Refining a nanobody against a cyclophilin TM1367-like protein

Our target is a cyclophilin TM1367-like domain-containing protein from Desulfarculaceae, with this sequence: MPTPVRLVIEGLELLGHLDESPAGRALAVRLPLAWSAQRWGREYYGPLDQPVGEPAGEGRQEMAVGELAYHPESGLLCLFFGPTPMSRGDEPRAAFPVLPVGKLEGDWEALAALGPQAEGRLEAR

Our starting nanobody, numbered sequentially along the chain, is: DVQLQESGGGLVQAGGSLRLSCAASGSLSSFYVVGWWRQAPGKEREFVARIDKDGDIKLADSVKGRFTISIDSAENTLALQMNRLKPEDTAVYYCFAFSYRQYWGQGTQVTVSS

Co-folded model of the target and the binder:
Amino acid sequence: MPTPVRLVIEGLELLGHLDESPAGRALAVRLPLAWSAQRWGREYYGPLDQPVGEPAGEGRQEMAVGELAYHPESGLLCLFFGPTPMSRGDEPRAAFPVLPVGKLEGDWEALAALGPQAEGRLEAR
Amino acid sequence: DVQLQESGGGLVQAGGSLRLSCAASGSLSSFYVVGWWRQAPGKEREFVARIDKDGDIKLADSVKGRFTISIDSAENTLALQMNRLKPEDTAVYYCFAFSYRQYWGQGTQVTVSS
């Protein structure tokens, strides 16, 4: 079953789930996780406070609004909520293939109003 | 540990041209994306142009047809050729590169007088 989660980031709360992929499960068993993120277009990305290994999965670059993804080689968690500098149109697009791990919902314009760096925490709910 | 340094900014009259260059301490081909952003006084930093690792080029609509982005392999520099400059192009121009981290230059001022 997908793991219900919340992401608390600079006082905002985004609700959603981690999926049942190997990467999603690897994150779920280590919750809660602290996240130090940087802004990149309509994406926040950054390292988690602990690595989650090298879970299996196929990465992709084209993402959806609200999608969480993980890059095992760098330990980066990514949250996409709109176009990035890599986008070729209006789609969220990662700079390199990332493993999708779940989806969040929330106020994307409130998230977009946060600064170039943000501290967050991913928690089971 | 990656350093980016812009050059080529300055004062130019409307309708003129400038060529910006960005030197990198490491090979530009090692980045997933390189490009240019700009910031006018009192405004947010905005996208201008980028080249990704596959050679795909994207330009902001406001500069399309006037600006050209390129990599000079011989000098390992990222360039922005700016033609038919307008006062609205006045800004600090930043070189940008990405490889798991964002790397930004210090910026170079471009001022377009009417």

Every structure and binding outcome here is computed, and none has been measured.

We begin by changing the binder's phenylalanine 98 to lysine. This CDR3 ring rests against the target's Trp40, Tyr45, Ala95 and Phe96. The prediction is that the mutation boosts affinity. Lysine gives up the target's Phe96 but keeps the other contacts and adds a hydrogen bond to Tyr45. It probably suits the site because its hydrocarbon stem can lie along a ring while its tip makes a polar bond. Lys98 joins the baseline.

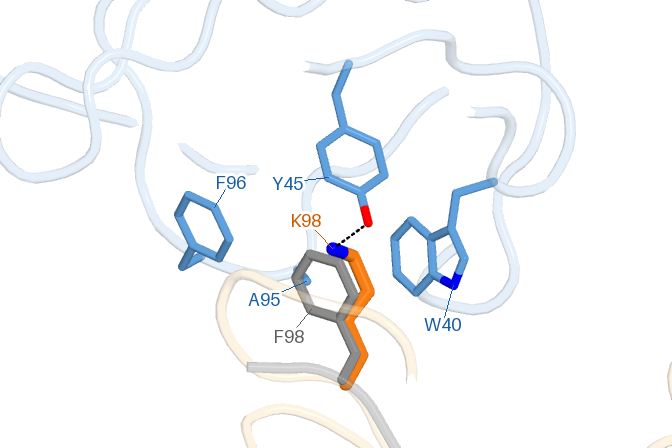
Phenylalanine 98 to lysine, with the old side chain in gray, the new one in orange, and the target's Trp40, Tyr45, Ala95 and Phe96 in blue. Throughout, dashed lines are the polar contacts of just the one model drawn; the text counts only contacts that most of the models share.

Next door, we take serine 99 to arginine. The serine only grazes the target's Phe96. This mutation is predicted to make the binder bind better. Yet arginine also just grazes that ring, and the binder's Lys98 stops leaning on the target's Tyr45, so the contacts don't explain the gain. We carry Arg99 forward.

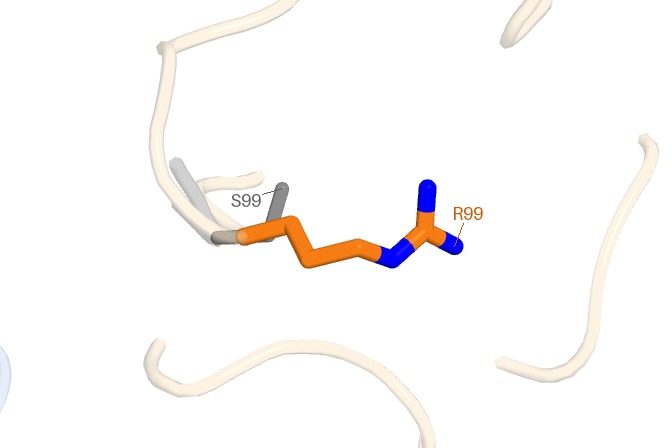
Serine 99 to arginine, with no target residue close enough to be drawn.

Now consider tyrosine 100 to tryptophan. This CDR3 tyrosine sits against the target's His71, Ser74 and Phe96 and hydrogen-bonds to Glu73. Introduce the mutation and what you get is a steep decline in predicted binding. Tryptophan keeps Ser74 and Phe96 but loses His71 and Glu73, and the binder's Gln102 loses its bond to the backbone of the target's Arg39. The larger ring may sit awkwardly in this version of the loop. We keep tyrosine.

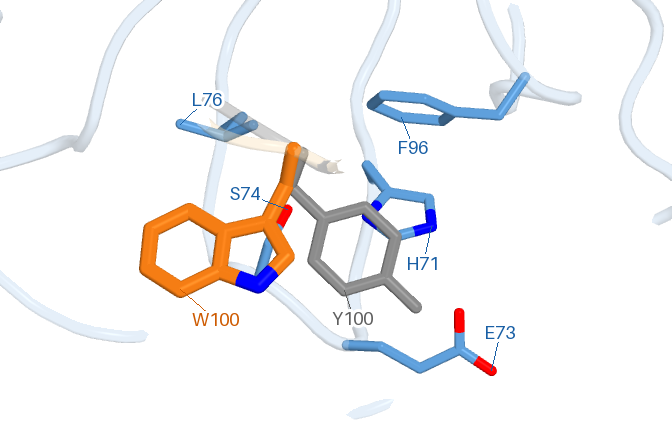
Tyrosine 100 to tryptophan, beside the target's His71, Glu73, Ser74, Leu76 and Phe96.

Over in CDR2, the step is arginine 50 to tyrosine. The arginine hydrogen-bonds to the backbone of the target's Pro85. If the binder undergoes this mutation, the complex is expected to form far less readily. No reliable binding arrangement emerges, so we have no new contacts to inspect. Plausibly, a rigid ring cannot reach that backbone as the long, flexible arginine does. Arg50 stays.

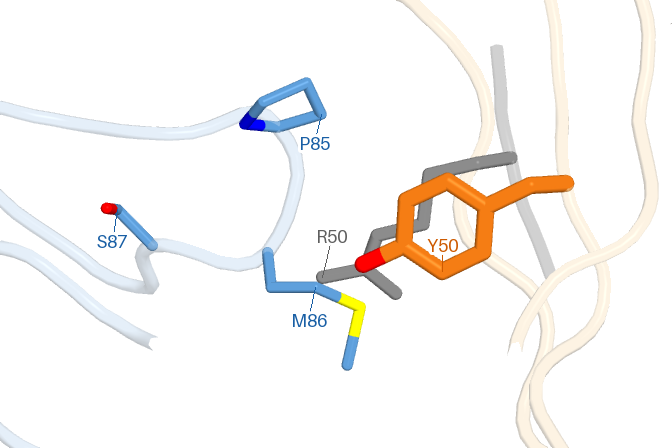
Arginine 50 to tyrosine, with the target's Pro85, Met86 and Ser87.

Back in CDR3, a change is made from arginine 101 to isoleucine. The arginine merely brushes the target's Tyr45, Pro47 and Leu76. The computed outcome is an improvement in binding. Isoleucine settles against Tyr45, and a compact nonpolar group probably serves this largely hydrophobic spot better than a long charged one. Ile101 enters the baseline.

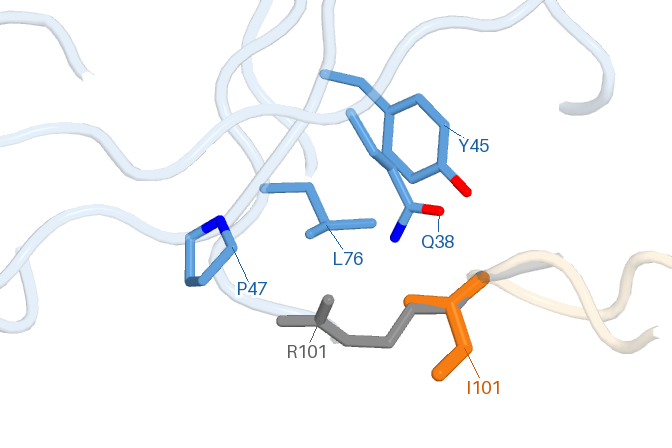
Arginine 101 to isoleucine, near the target's Gln38, Tyr45, Pro47 and Leu76.

On this baseline we revisit tyrosine 100 to tryptophan. The tyrosine now contacts the target's His71, Ser74 and Phe96. With the mutation, the binder is expected to bind about as tightly. Tryptophan holds those contacts and adds Glu73, while the binder's Gln102 trades its contact with the target's Trp40 for a hydrogen bond to Tyr45. Only position 101 differs from the earlier attempt, so a neighbor apparently decides whether this ring is tolerated. With no clear gain, tyrosine remains.

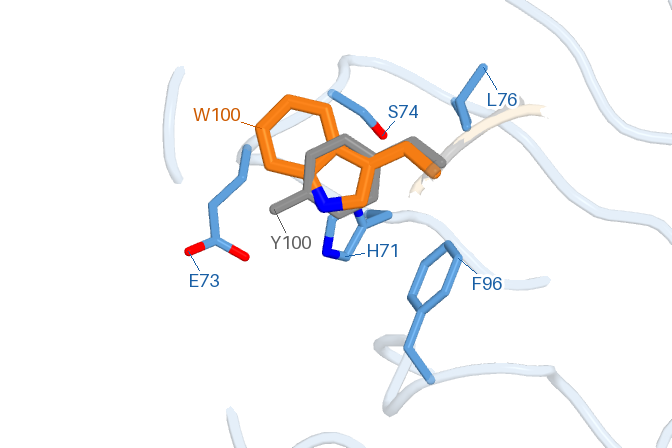
Tyrosine 100 to tryptophan, shown with the target's His71, Glu73, Ser74, Leu76 and Phe96.

This step pairs tyrosine 32 to aspartate with glutamine 102 to valine. Tyr32, in CDR1, lies against the target's Ala95 and Phe96. Gln102, in CDR3, contacts the target's Trp40 and Tyr45, hydrogen-bonds to Gln38, and bonds to Tyr45 through its own backbone. The pair is predicted to lower affinity sharply. Aspartate hardly reaches its neighbors, and valine keeps the ring contacts and backbone bond but loses Gln38. The binder's Lys98 also loses its bond to Tyr45. Any of these losses could matter, so we cannot single out either mutation, and we keep neither.

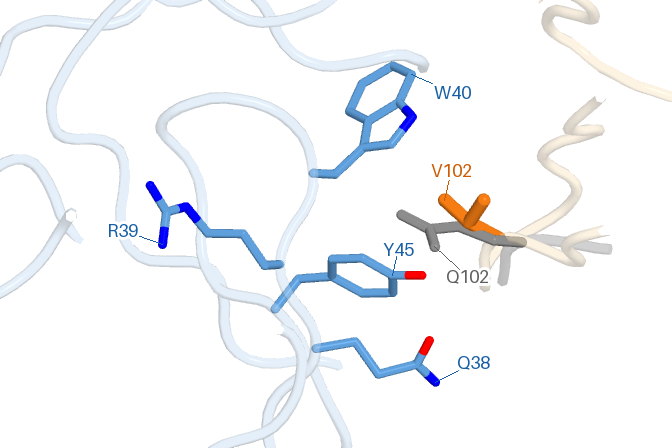
Glutamine 102 to valine, with the target's Gln38, Arg39, Trp40 and Tyr45.

Next come tyrosine 32 to arginine and isoleucine 101 to leucine. The tyrosine covers the target's Ala95 and Phe96, and the isoleucine meets Tyr45. Together, the mutations are predicted to make the binder bind worse. Arginine retains only Phe96, and leucine just skims Gln38, Tyr45 and Leu76. Looser contact at either site may be the cause, and the baseline stands.

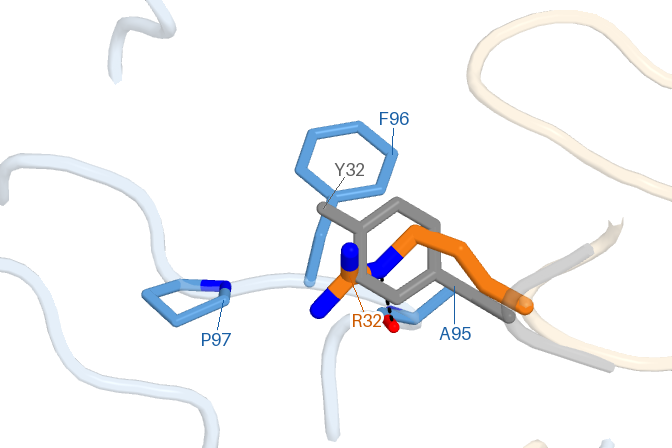
Tyrosine 32 to arginine, beside the target's Ala95, Phe96 and Pro97.

Now take tyrosine 32 to histidine alone, again replacing the ring that touches the target's Ala95 and Phe96. What you get is essentially no shift in predicted binding. Histidine keeps Phe96 and loses Ala95, while the binder's Gln102 gains a hydrogen bond to the target's Tyr45. Either the Ala95 contact matters little or the new bond offsets it. The baseline is unchanged.

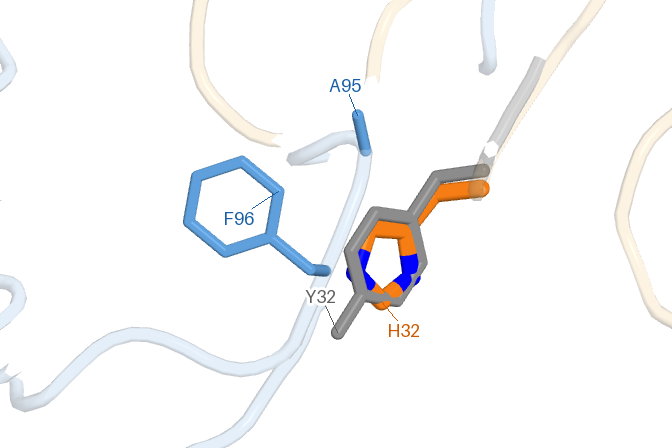
Tyrosine 32 to histidine, with the target's Ala95 and Phe96.

We return to CDR2 for aspartate 52 to glutamine. The aspartate touches the target's Met86 and forms a salt bridge with Arg88. After this mutation, the complex is expected to form less readily. Neutral glutamine keeps Met86 but cannot make the salt bridge. The binder's Asp54 pairs with Arg88 instead, and its Gln102 again swaps the target's Trp40 for a bond to Tyr45. Those adjustments apparently don't replace a well-placed negative charge, so Asp52 stays.

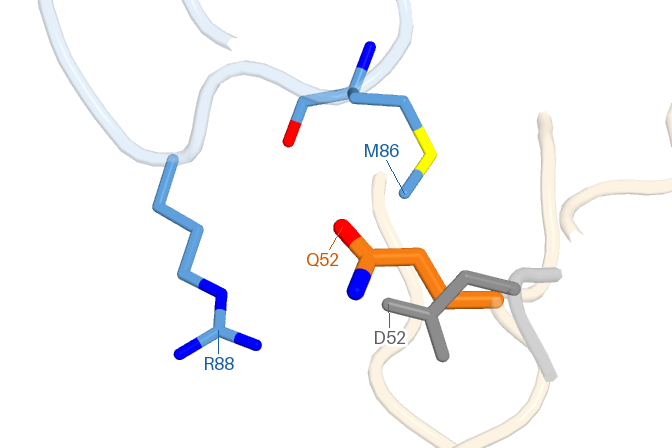
Aspartate 52 to glutamine, next to the target's Met86 and Arg88.

In CDR1, two changes are made together: tyrosine 32 to asparagine and valine 33 to leucine. The tyrosine contacts the target's Ala95 and Phe96, and the valine contacts Trp40 and Met86. The computed outcome for binding is an improvement. Asparagine preserves the tyrosine's contacts, leucine extends the valine's to include Pro85, and the binder's Arg50 gains a bond to the backbone of the target's Ser87. Fuller coverage of this hydrophobic patch is a plausible reason, though the credit belongs to the pair. Both join the baseline.

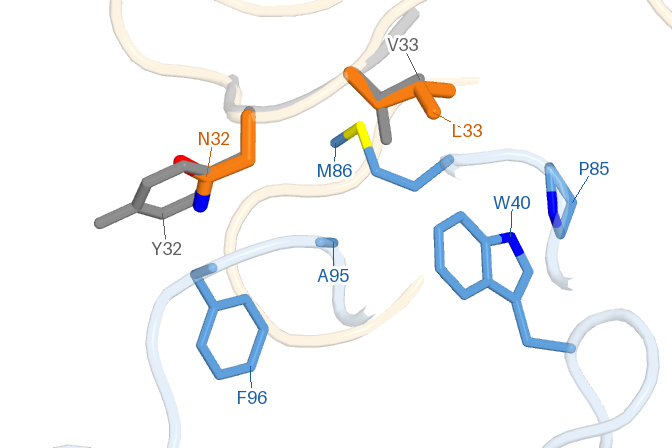
Tyrosine 32 to asparagine and valine 33 to leucine, with the target's Trp40, Pro85, Met86, Ala95 and Phe96.

From there we try tyrosine 100 to phenylalanine, removing the hydroxyl from the ring that meets the target's His71, Ser74 and Phe96. With this mutation, the binder is expected to bind about as tightly. Phenylalanine keeps those contacts and also touches Glu73, suggesting that the ring does the work and the hydroxyl is dispensable. We stay with tyrosine.

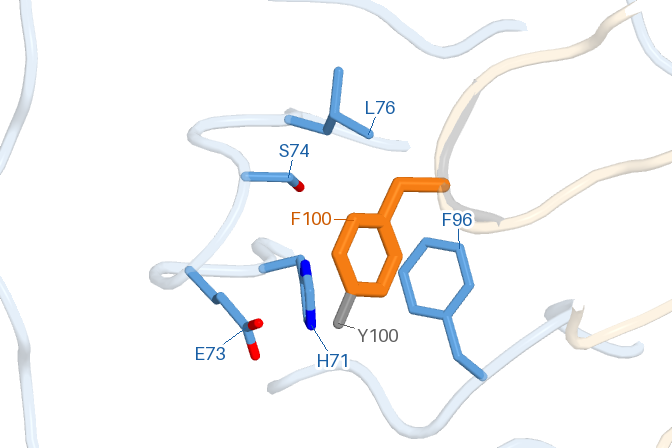
Tyrosine 100 to phenylalanine, among the target's His71, Glu73, Ser74, Leu76 and Phe96.

The next step is lysine 58 to phenylalanine. This CDR2 lysine hydrogen-bonds to the backbone of the target's Ser87. The prediction is that the mutation lowers affinity. The ring cannot make that bond and only brushes the target's Arg88. Elsewhere, the binder's Arg50 gains contact with Met86, but its Asn32 slips off Ala95, its Asp56 no longer nestles against Arg88, and its Gln102 loses the bond to Gln38. Removing a polar anchor seems to unsettle the wider interface, so we keep Lys58.

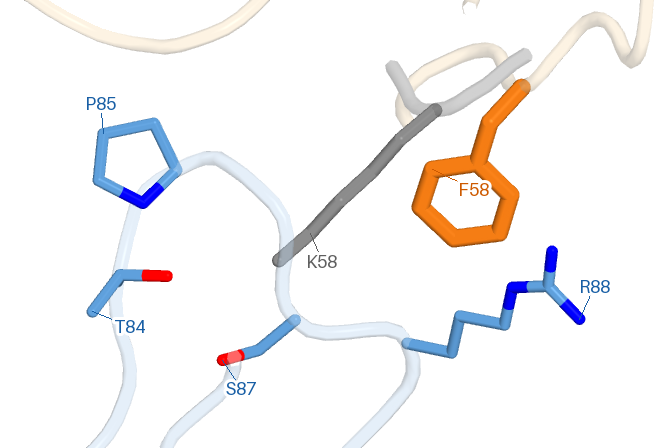
Lysine 58 to phenylalanine, near the target's Thr84, Pro85, Ser87 and Arg88.

Now we change tyrosine 100 to asparagine, at the site formed by the target's His71, Ser74 and Phe96. This is predicted to make the binder bind far worse. Asparagine contacts only Ser74, and is probably too short to span the site. The mutation is dropped.

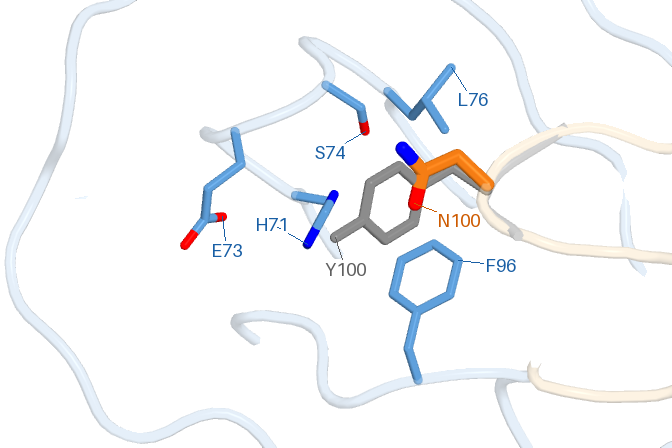
Tyrosine 100 to asparagine, with the target's His71, Glu73, Ser74, Leu76 and Phe96.

What about tyrosine 100 to threonine, starting from the same contacts with the target's His71, Ser74 and Phe96? What you get is a large decline in predicted binding. Threonine reaches Ser74 and Phe96 but misses His71. Every costly replacement here loses His71 and every tolerated one keeps it, so reaching that residue seems important. Tyrosine stays.

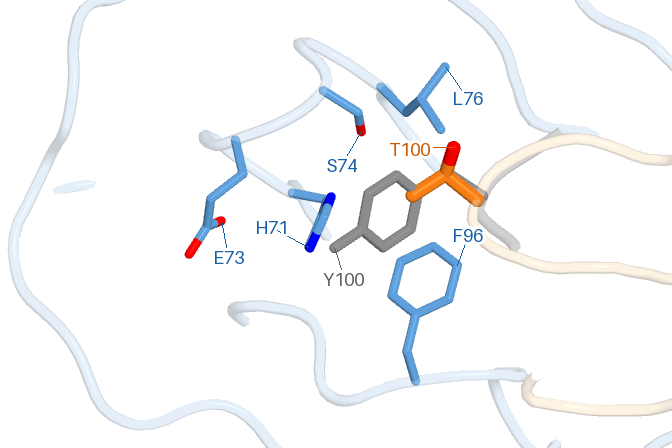
Tyrosine 100 to threonine, beside the target's His71, Glu73, Ser74, Leu76 and Phe96.

We then combine arginine 50 to tyrosine with lysine 98 to arginine. Arg50 now bonds to the backbone of the target's Pro85, Met86 and Ser87, while Lys98 lies against Trp40 and Ala95 and bonds to Tyr45. If the binder undergoes both mutations, the complex is expected to form far less readily. Again, no trustworthy binding geometry appears. Tyr50 alone had that effect earlier, so it may be enough to explain this, and we cannot judge Arg98. Neither is kept.

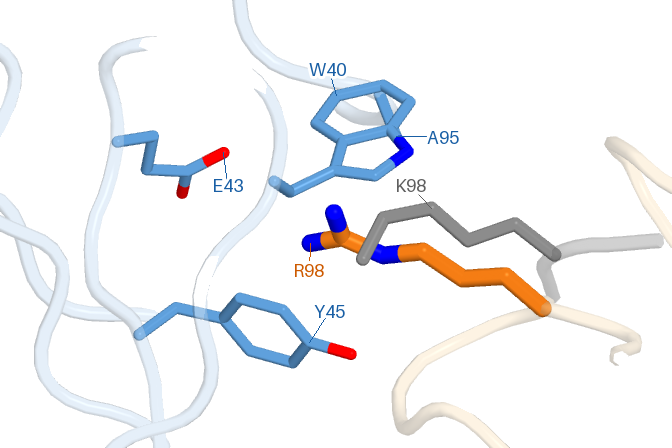
Lysine 98 to arginine, with the target's Trp40, Glu43, Tyr45 and Ala95.

The best design overall therefore carries Asn32, Leu33, Lys98, Arg99 and Ile101. It has a confidently modelled interface and is predicted to bind far better than the starting nanobody. Its sequence is: DVQLQESGGGLVQAGGSLRLSCAASGSLSSFNLVGWWRQAPGKEREFVARIDKDGDIKLADSVKGRFTISIDSAENTLALQMNRLKPEDTAVYYCFAKRYIQYWGQGTQVTVSS

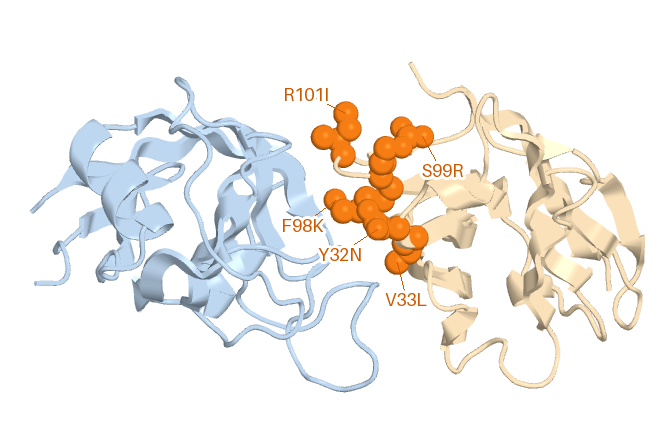
The whole final complex, with the target pale blue, the binder pale orange, and side chains that differ from the start as orange spheres.

So what does this target want? Around its Trp40 and Tyr45, the predictions favor a mixture of nonpolar contact and hydrogen bonding: lysine at binder position 98, isoleucine at 101, and the original glutamine at 102, although that was never changed alone. At 100 they favor an aromatic ring that reaches the target's His71. Tyrosine and phenylalanine do comparably, while tryptophan depends on its neighbor. Arginine at 99 is favored for reasons the contacts don't reveal.

Along the target's loop from Pro85 to Arg88, the predictions favor long hydrogen-bond donors for the backbone, the binder's Arg50 and Lys58, and a negative charge at 52 facing Arg88, which the binder's Asp56 also pairs with. In CDR1 they favor Asn32 and Leu33 together, covering the target's nonpolar residues. What they advise against is an aromatic ring at 50 or 58, losing the charge at 52, and a small polar side chain at 100.